Mutating a minibinder against the UPF0102 protein DIP1513

The target was the Corynebacterium UPF0102 protein DIP1513: MTATHNHYLAVLGEDFVAQQYANEGYDITARNVSFSVGEIDIIATSPQGEVVFIEVKTRSSSLMDAAEAVTPTKMRKIHRAASKWLQGKPFADIRFDVVAVHVDEYGELDMTRYQGVEHGAC

The starting design was a 74-residue minibinder: QKKLFEAFKRKGGLILPITEKIFADLHFEKDGSIEAYIYHENSDSDEYSDDNVTEEVYDFKSLEEAFKYVEKLL

Predicted structure:
């Protein structure tokens, strides 16, 4: 129940977020990217050409933690994955987003987007 | 480097590949200094592990000083 349920929630949350970004005109460039130095859930490209690295946090519990920031250690892990992804690619402005997804008791999803928690270039 | 310098000033952050195994992540601090994380990848694995990377943290007075340090790593 627990491990399979948590994986199910993670997949639901990531799919939901990817769909929302796509509906807003982003190109979903990659998902579930892993490197020796870090990992990233979703990589998207904005209509303006900004590369966006998205961390998705999915929860079925209370939304009281919806504003909880990703830890500095986790952010550095995401930054390392971004560095590896961008090696050899054209220069780009980059953005890091964190999205909290809540699945309520009825199975309905909503999200809180913390867009642009960090900006940069590479 | 001029393009990177201007982008950093505009965005407040910069990810710099240095070598295949060394890369940096630079950010402005509130006091205007530059915080730099220098990462050394020490594994060829395709799977993440905390042991695959060594992290060093430096503070520089300016972006120019940070770039001077980074150039020494080439």
């Amino acid at each position: 129940m627990t491990a399979t349920h948590n994986h199910y929630l993670a997949v639901l949350g990531e799919d939901f977020v990817a769909q929302q970004y796509a509906n807003e005109g982003y190109d979903i460039t990659a998902r579930n990217v892993s490197f020796s130095v870090g990992e990233i859930d979703i990589i998207a490209t904005s209509p303006q050409g900004e590369v966006v690295f998205i961390e998705v946090k999915t929860r079925s519990s209370s939304l009281m933690d919806a504003a909880e920031a990703v830890t500095p250690t986790k952010m550095r892990k995401i930054h390392r994955a971004a560095s590896k992804w961008l090696q050899g690619k054209p220069f780009a402005d980059i953005r890091f987003d964190v999205v909290a997804v809540h699945v309520d008791e009825y199975g309905e999803l909503d999200m809180t987007r913390y867009q642009g928690v960090e900006h940069g270039a590479c | 480097q001029k393009k990177l310098f201007e982008a950093f000033k505009r965005k407040g952050g910069l990810i710099l590949p240095i070598t295949e195994k060394i890369f940096a992540d630079l950010h402005f601090e509130k006091d205007g200094s530059i915080e730099a994380y220098i990462y050394h990848e020490n594994s060829d694995s395709d799977e993440y592990s905390d042991d695959n990377v060594t992290e060093e943290v430096y503070d520089f007075k300016s972006l120019e000083e940070a770039f001077k340090y980074v150039e020494k790593l080439l």

The site centred on a target helix bearing R76, H79, R80 and K84, flanked by residues S34 to E39 and a hydrophobic patch containing F91, I94 and F96. All structures and binding effects here were computed, not measured. Each trial mutated the best binder so far, called the template, and was compared with it.

Trial 1. D25E+Y48W+E55R altered a hydrogen bond to target H79, packing against target V37 to E39 and K77, and a salt bridge to target R76, respectively. The variant showed greatly reduced predicted binding. It had no reliable pose, but R55 may have repelled target R76.

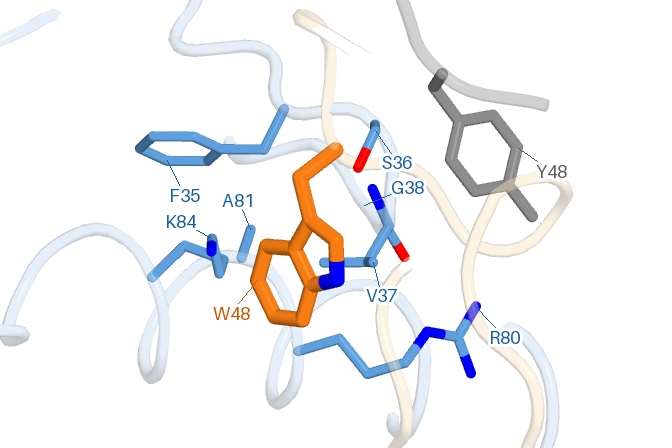
Y48W overlaid on the template's pose near target F35, V37 and R80, with the old side chain gray, the new one orange and target residues blue. These views use one predicted model apiece and draw its polar contacts as dashes; some don't hold up in repeat predictions, and the text doesn't count them.

Trial 2. D25N+E55R changed the partners of target H79 and R76. This variant was expected to bind far more weakly than the template. No dependable complex emerged even with binder Y48 intact, again consistent with a charge clash at target R76.

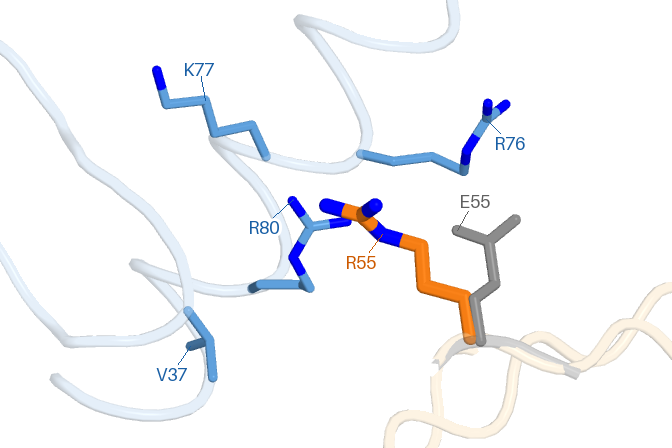
E55R overlaid on the template's pose near target R76, K77 and R80.

Trial 3. F23W+E55Q enlarged a ring lying against target V37, R80 and S83 and neutralized the partner of target R76. The computed outcome was a strongly destabilized complex. Its geometry was uncertain; crowding or the missing salt bridge could have contributed.

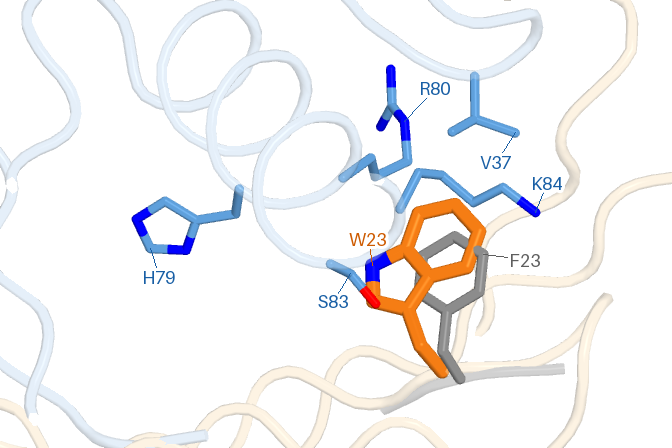
F23W overlaid on the template's pose near target V37, R80 and S83.

Trial 4. D25E+E41D+S49D changed residues bonded to target H79, to target S36 and K84, and to the target S36 backbone, respectively. The change hurt predicted binding. The binder could not be placed reliably, perhaps because acids of different length no longer met their partners.

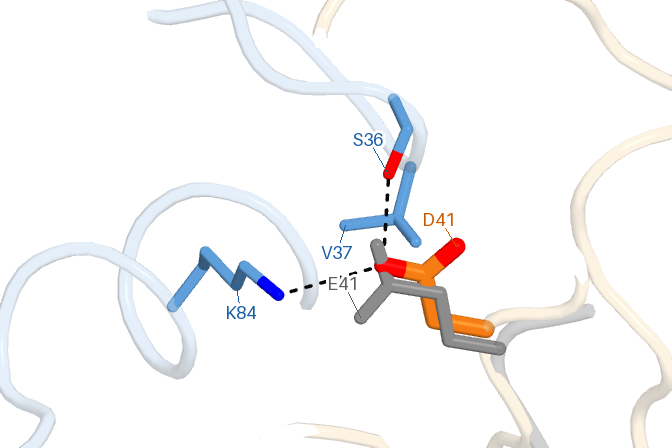
E41D with target S36, V37 and K84.

Trial 5. R10K+N52Y altered a salt bridge to target D93 and a hydrogen bond to the target S36 backbone. With these mutations, engagement was predicted to be severely impaired. No trustworthy contacts were available to explain why.

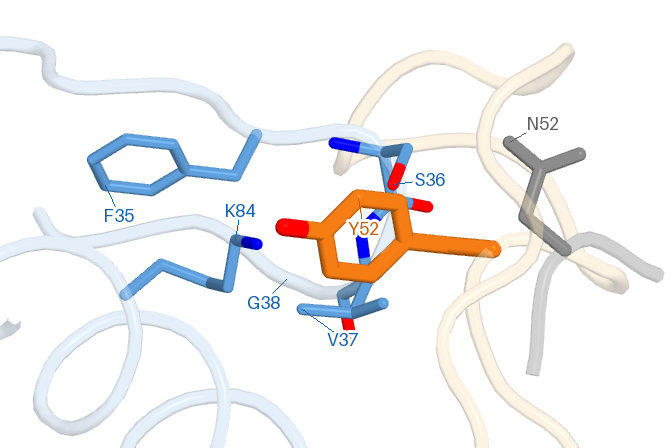
N52Y overlaid on the template's pose near target F35, S36 and V37.

Trial 6. I15R+D25P replaced an isoleucine touching target S83, I94, F96 and C122, and the partner of target H79. The variant showed much poorer modelled binding. Its pose was unresolved, but charge suits hydrophobic patches poorly, and proline can disrupt a strand.

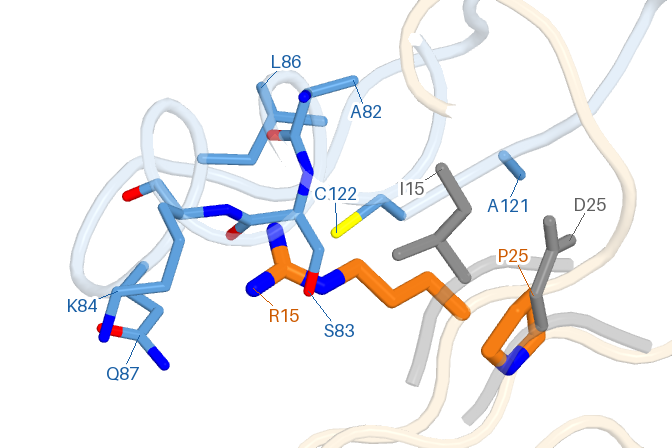
I15R+D25P overlaid on the template's pose near target S83, L86 and C122.

Trial 7. F23V+E41L+E55D changed the ring against target V37, R80 and S83 and the acids paired with target K84 and R76. Far weaker binding than the template's was expected. No convincing pose remained, possibly reflecting losses of both packing and charge pairing.

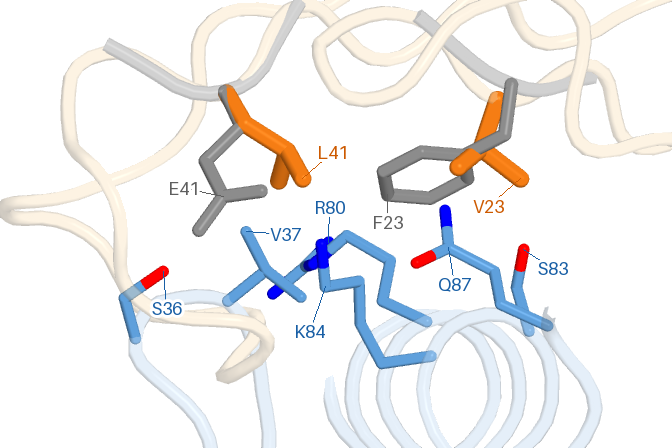
F23V+E41L overlaid on the template's pose near target V37, R80 and K84.

Trial 8. Y48H+E55Y replaced the tyrosine lying along target V37 to E39 and the acid facing target R76. The predicted outcome was severe destabilization. The new contacts were uncertain, though Y55 could not have kept the salt bridge.

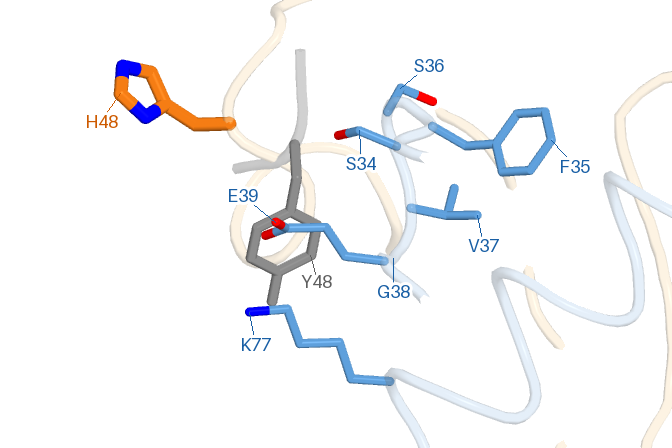
Y48H overlaid on the template's pose near target F35, E39 and K77.

Trial 9. R10F+K11H removed salt bridges to target D93 and E50. The change greatly helped predicted binding, and the variant became the template. F10 packed against target H79, I94 and F96, while H11 hydrogen-bonded to target E118. Binder K3, L4 and A7 left target F91, and binder F8 settled against target L86, F91 and I94. Better coverage of the hydrophobic patch probably contributed, although neither mutation was tested alone.

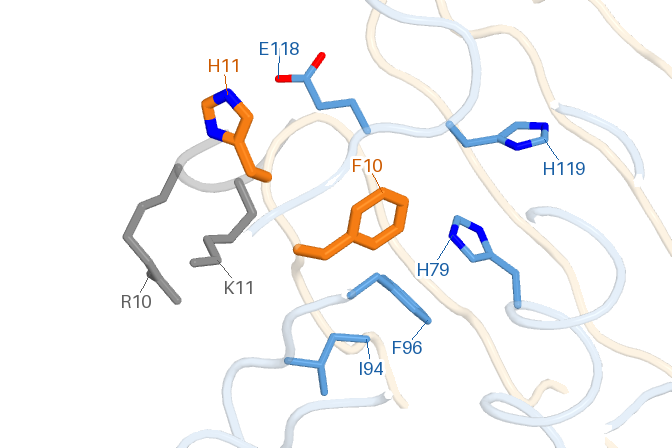
R10F+K11H with target H79, I94, F96 and E118, the old binder overlaid on the new pose.

Trial 10. E6Q+I15L changed a loop residue with no lasting target contact and an isoleucine then touching target H79, S83, I94 and F96. With this pair, engagement was predicted to be enhanced, and both were carried forward. Q6 hydrogen-bonded to the target backbone at G88 and K89, and L15 traded target S83 for A82. Either the added anchor or the adjusted packing could explain the gain.

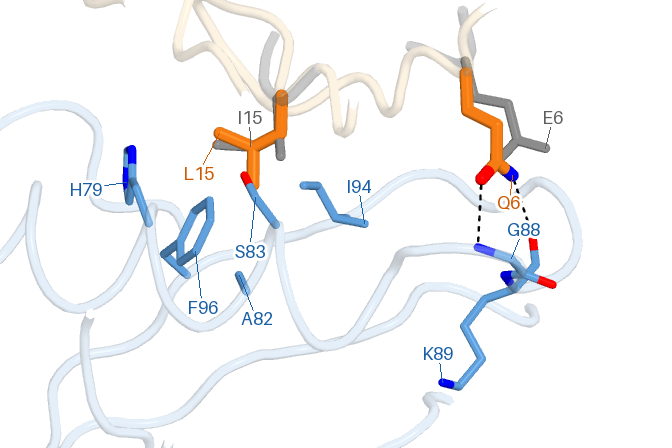
E6Q+I15L with target A82, G88, K89, I94 and F96.

Trial 11. H11K+E20K altered the partner of target E118 and a residue whose backbone bonded to target K84. The variant showed essentially unchanged predicted binding and was not kept. K11 still touched target E118, and K20 retained the backbone bond, which needs no particular side chain. Binder Y48 lost its packing against target V37 to E39 without evident net cost.

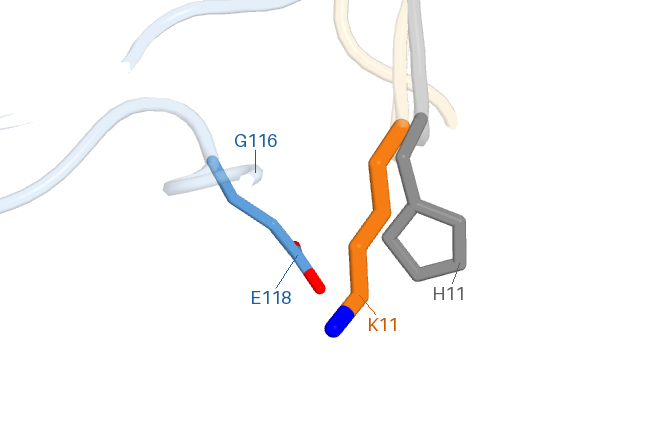
H11K with target G116 and E118.

Trial 12. Q6R+H11N+E20D changed residues bonded to target G88 and K89, E118, and K84, respectively. Binding was expected to be on par with the template, which stayed. R6 kept the bond to target K89, N11 bonded to the target G116 backbone, D20 added a backbone bond to target Q87, and binder F10 reached target H119. These loops seemed to accept alternative polar arrangements.

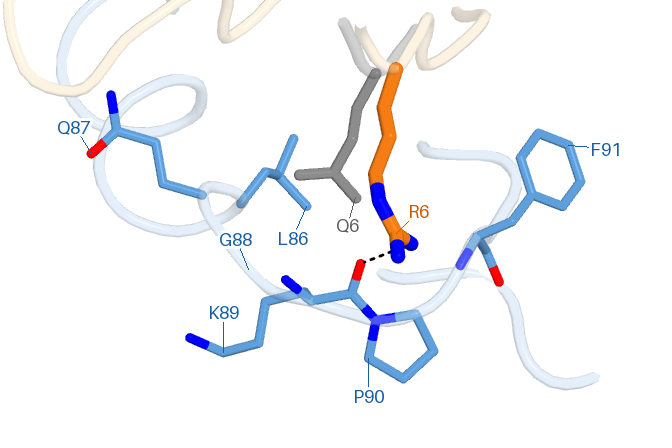
Q6R with target G88, K89 and P90.

Trial 13. L15M+Y48R replaced the leucine against target H79, A82, I94 and F96, and the tyrosine contacting target F35, V37 to E39 and K77. The computed outcome was a much less stable complex. M15 kept the leucine's contacts and added target S83, whereas R48 held no persistent contact. Position 48 was therefore the likelier cause, perhaps through its lost hold on target F35 and K77.

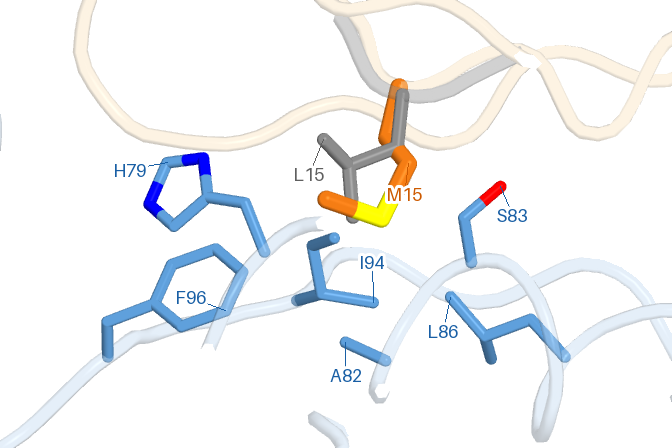
L15M with target H79, A82, S83, I94 and F96.

Trial 14. Y37Q+E47V+E55Q changed the tyrosine and acid engaging target R76, plus binder E47, which grazed target F35 and S36. The change hurt modelled binding. V47 stayed peripheral, while Q37 and Q55 only brushed target R76, suggesting that a looser grip on this arginine was costly.

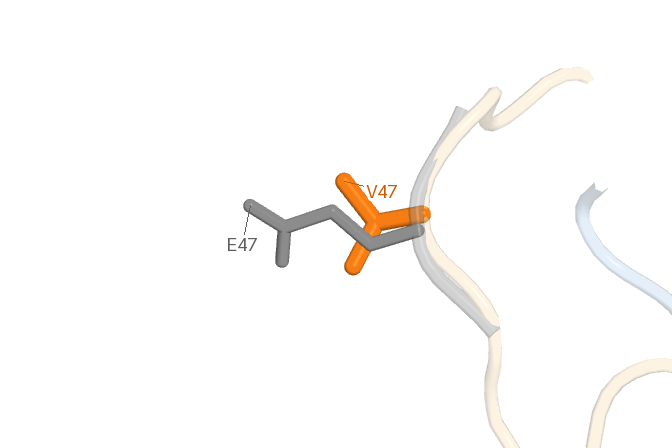
E47V, with no target residue near enough to be drawn.

Trial 15. H11K+H27A+E41Q altered the partners of target E118, of H119, and of S36, V37 and K84, respectively. With these mutations, predicted engagement was enhanced, and the variant became the template. K11 formed a salt bridge with target E118, and Q41 hydrogen-bonded to target S36 and K84. A27 still touched target H119, and its small size may have let binder F10 and D25 reach that residue too. No single mutation could be credited, and H11K had brought no gain alongside E20K.

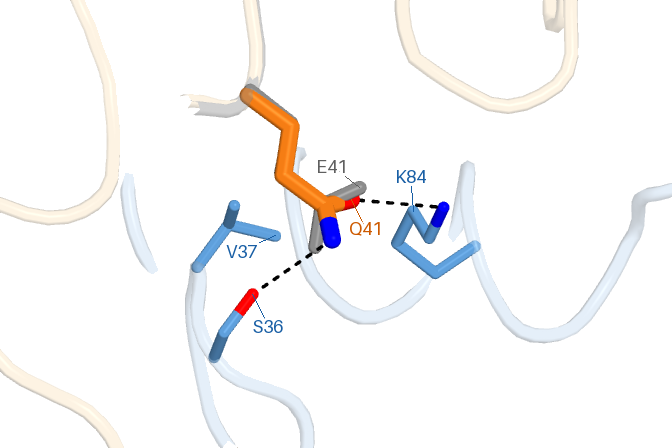
E41Q with target S36, V37 and K84.

Trial 16. E20Y+Y39D changed the backbone partner of target K84 and a tyrosine resting on target R80. The variant showed sharply reduced computed binding. Its placement was unreliable. Position 20 had tolerated lysine and aspartate, so loss of the binder's Y39 ring was the likelier cause, though a bulky Y20 could not be excluded.

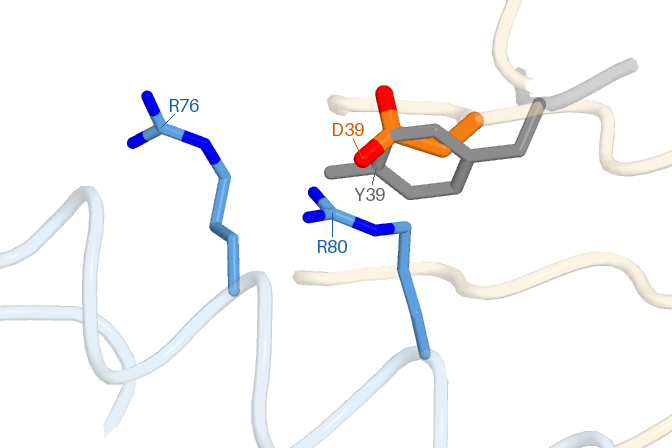
Y39D overlaid on the template's pose near target R76 and R80.

Trial 17. E20K+E47K reversed the charges of the backbone partner of target K84 and a residue skimming target F35 and S36. Binding was expected to roughly match the template's, and neither mutation was kept. Both contacts persisted, suggesting that these side chains mattered little.

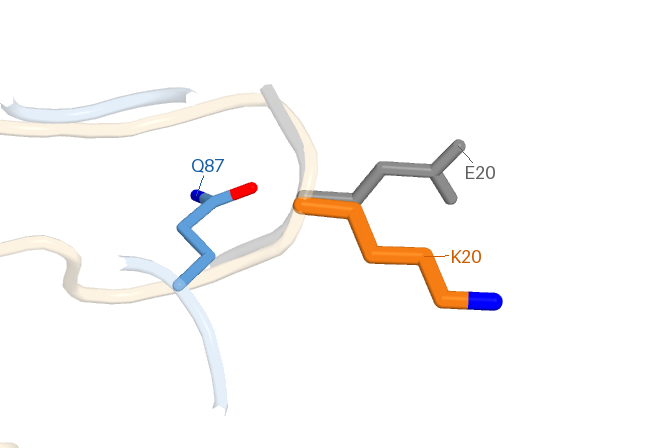
E20K with target Q87.

Trial 18. D25S+E47K+V70A changed the partner of target H79 and H119, the peripheral residue near target F35 and S36, and a helix residue without stable target contact. The predicted outcome was an essentially unchanged complex, so the template stayed. S25 lost the packing but hydrogen-bonded to both histidines, implying that negative charge was dispensable there.

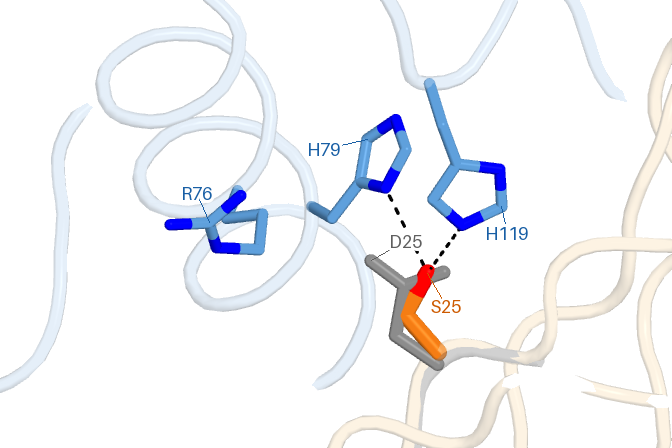
D25S with target R76, H79 and H119.

The best design came from trial 15 and carried E6Q+R10F+I15L+H27A+E41Q, with position 11 restored to lysine. It had a confidently modelled interface and was predicted to bind far better than the start.

Its sequence was: QKKLFQAFKFKGGLLLPITEKIFADLAFEKDGSIEAYIYHQNSDSDEYSDDNVTEEVYDFKSLEEAFKYVEKLL

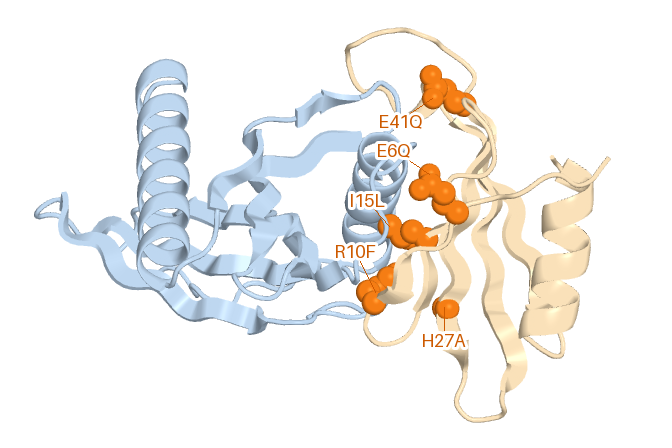
The final complex, with the target pale blue, the binder pale orange and side chains differing from the start as orange spheres.

Overall, the predictions favored hydrophobic binder residues F8, F10 and L15 over the patch around target I94, and aromatic binder residues F23, Y37, Y39 and Y48 against the target's basic helix and the segment around V37. Around these, they favored binder E55 paired with target R76, Q41 bonded to target S36 and K84, a small polar residue at binder position 25 for target H79 and H119, and alanine at position 27. Binder positions 6, 11, 20 and 47 accepted varied polar side chains. Although mutations were always tested in groups, the predictions argued against replacing binder E55, F23, Y37, Y39, Y48 or N52, placing charge at position 15, or putting proline into the strand at position 25.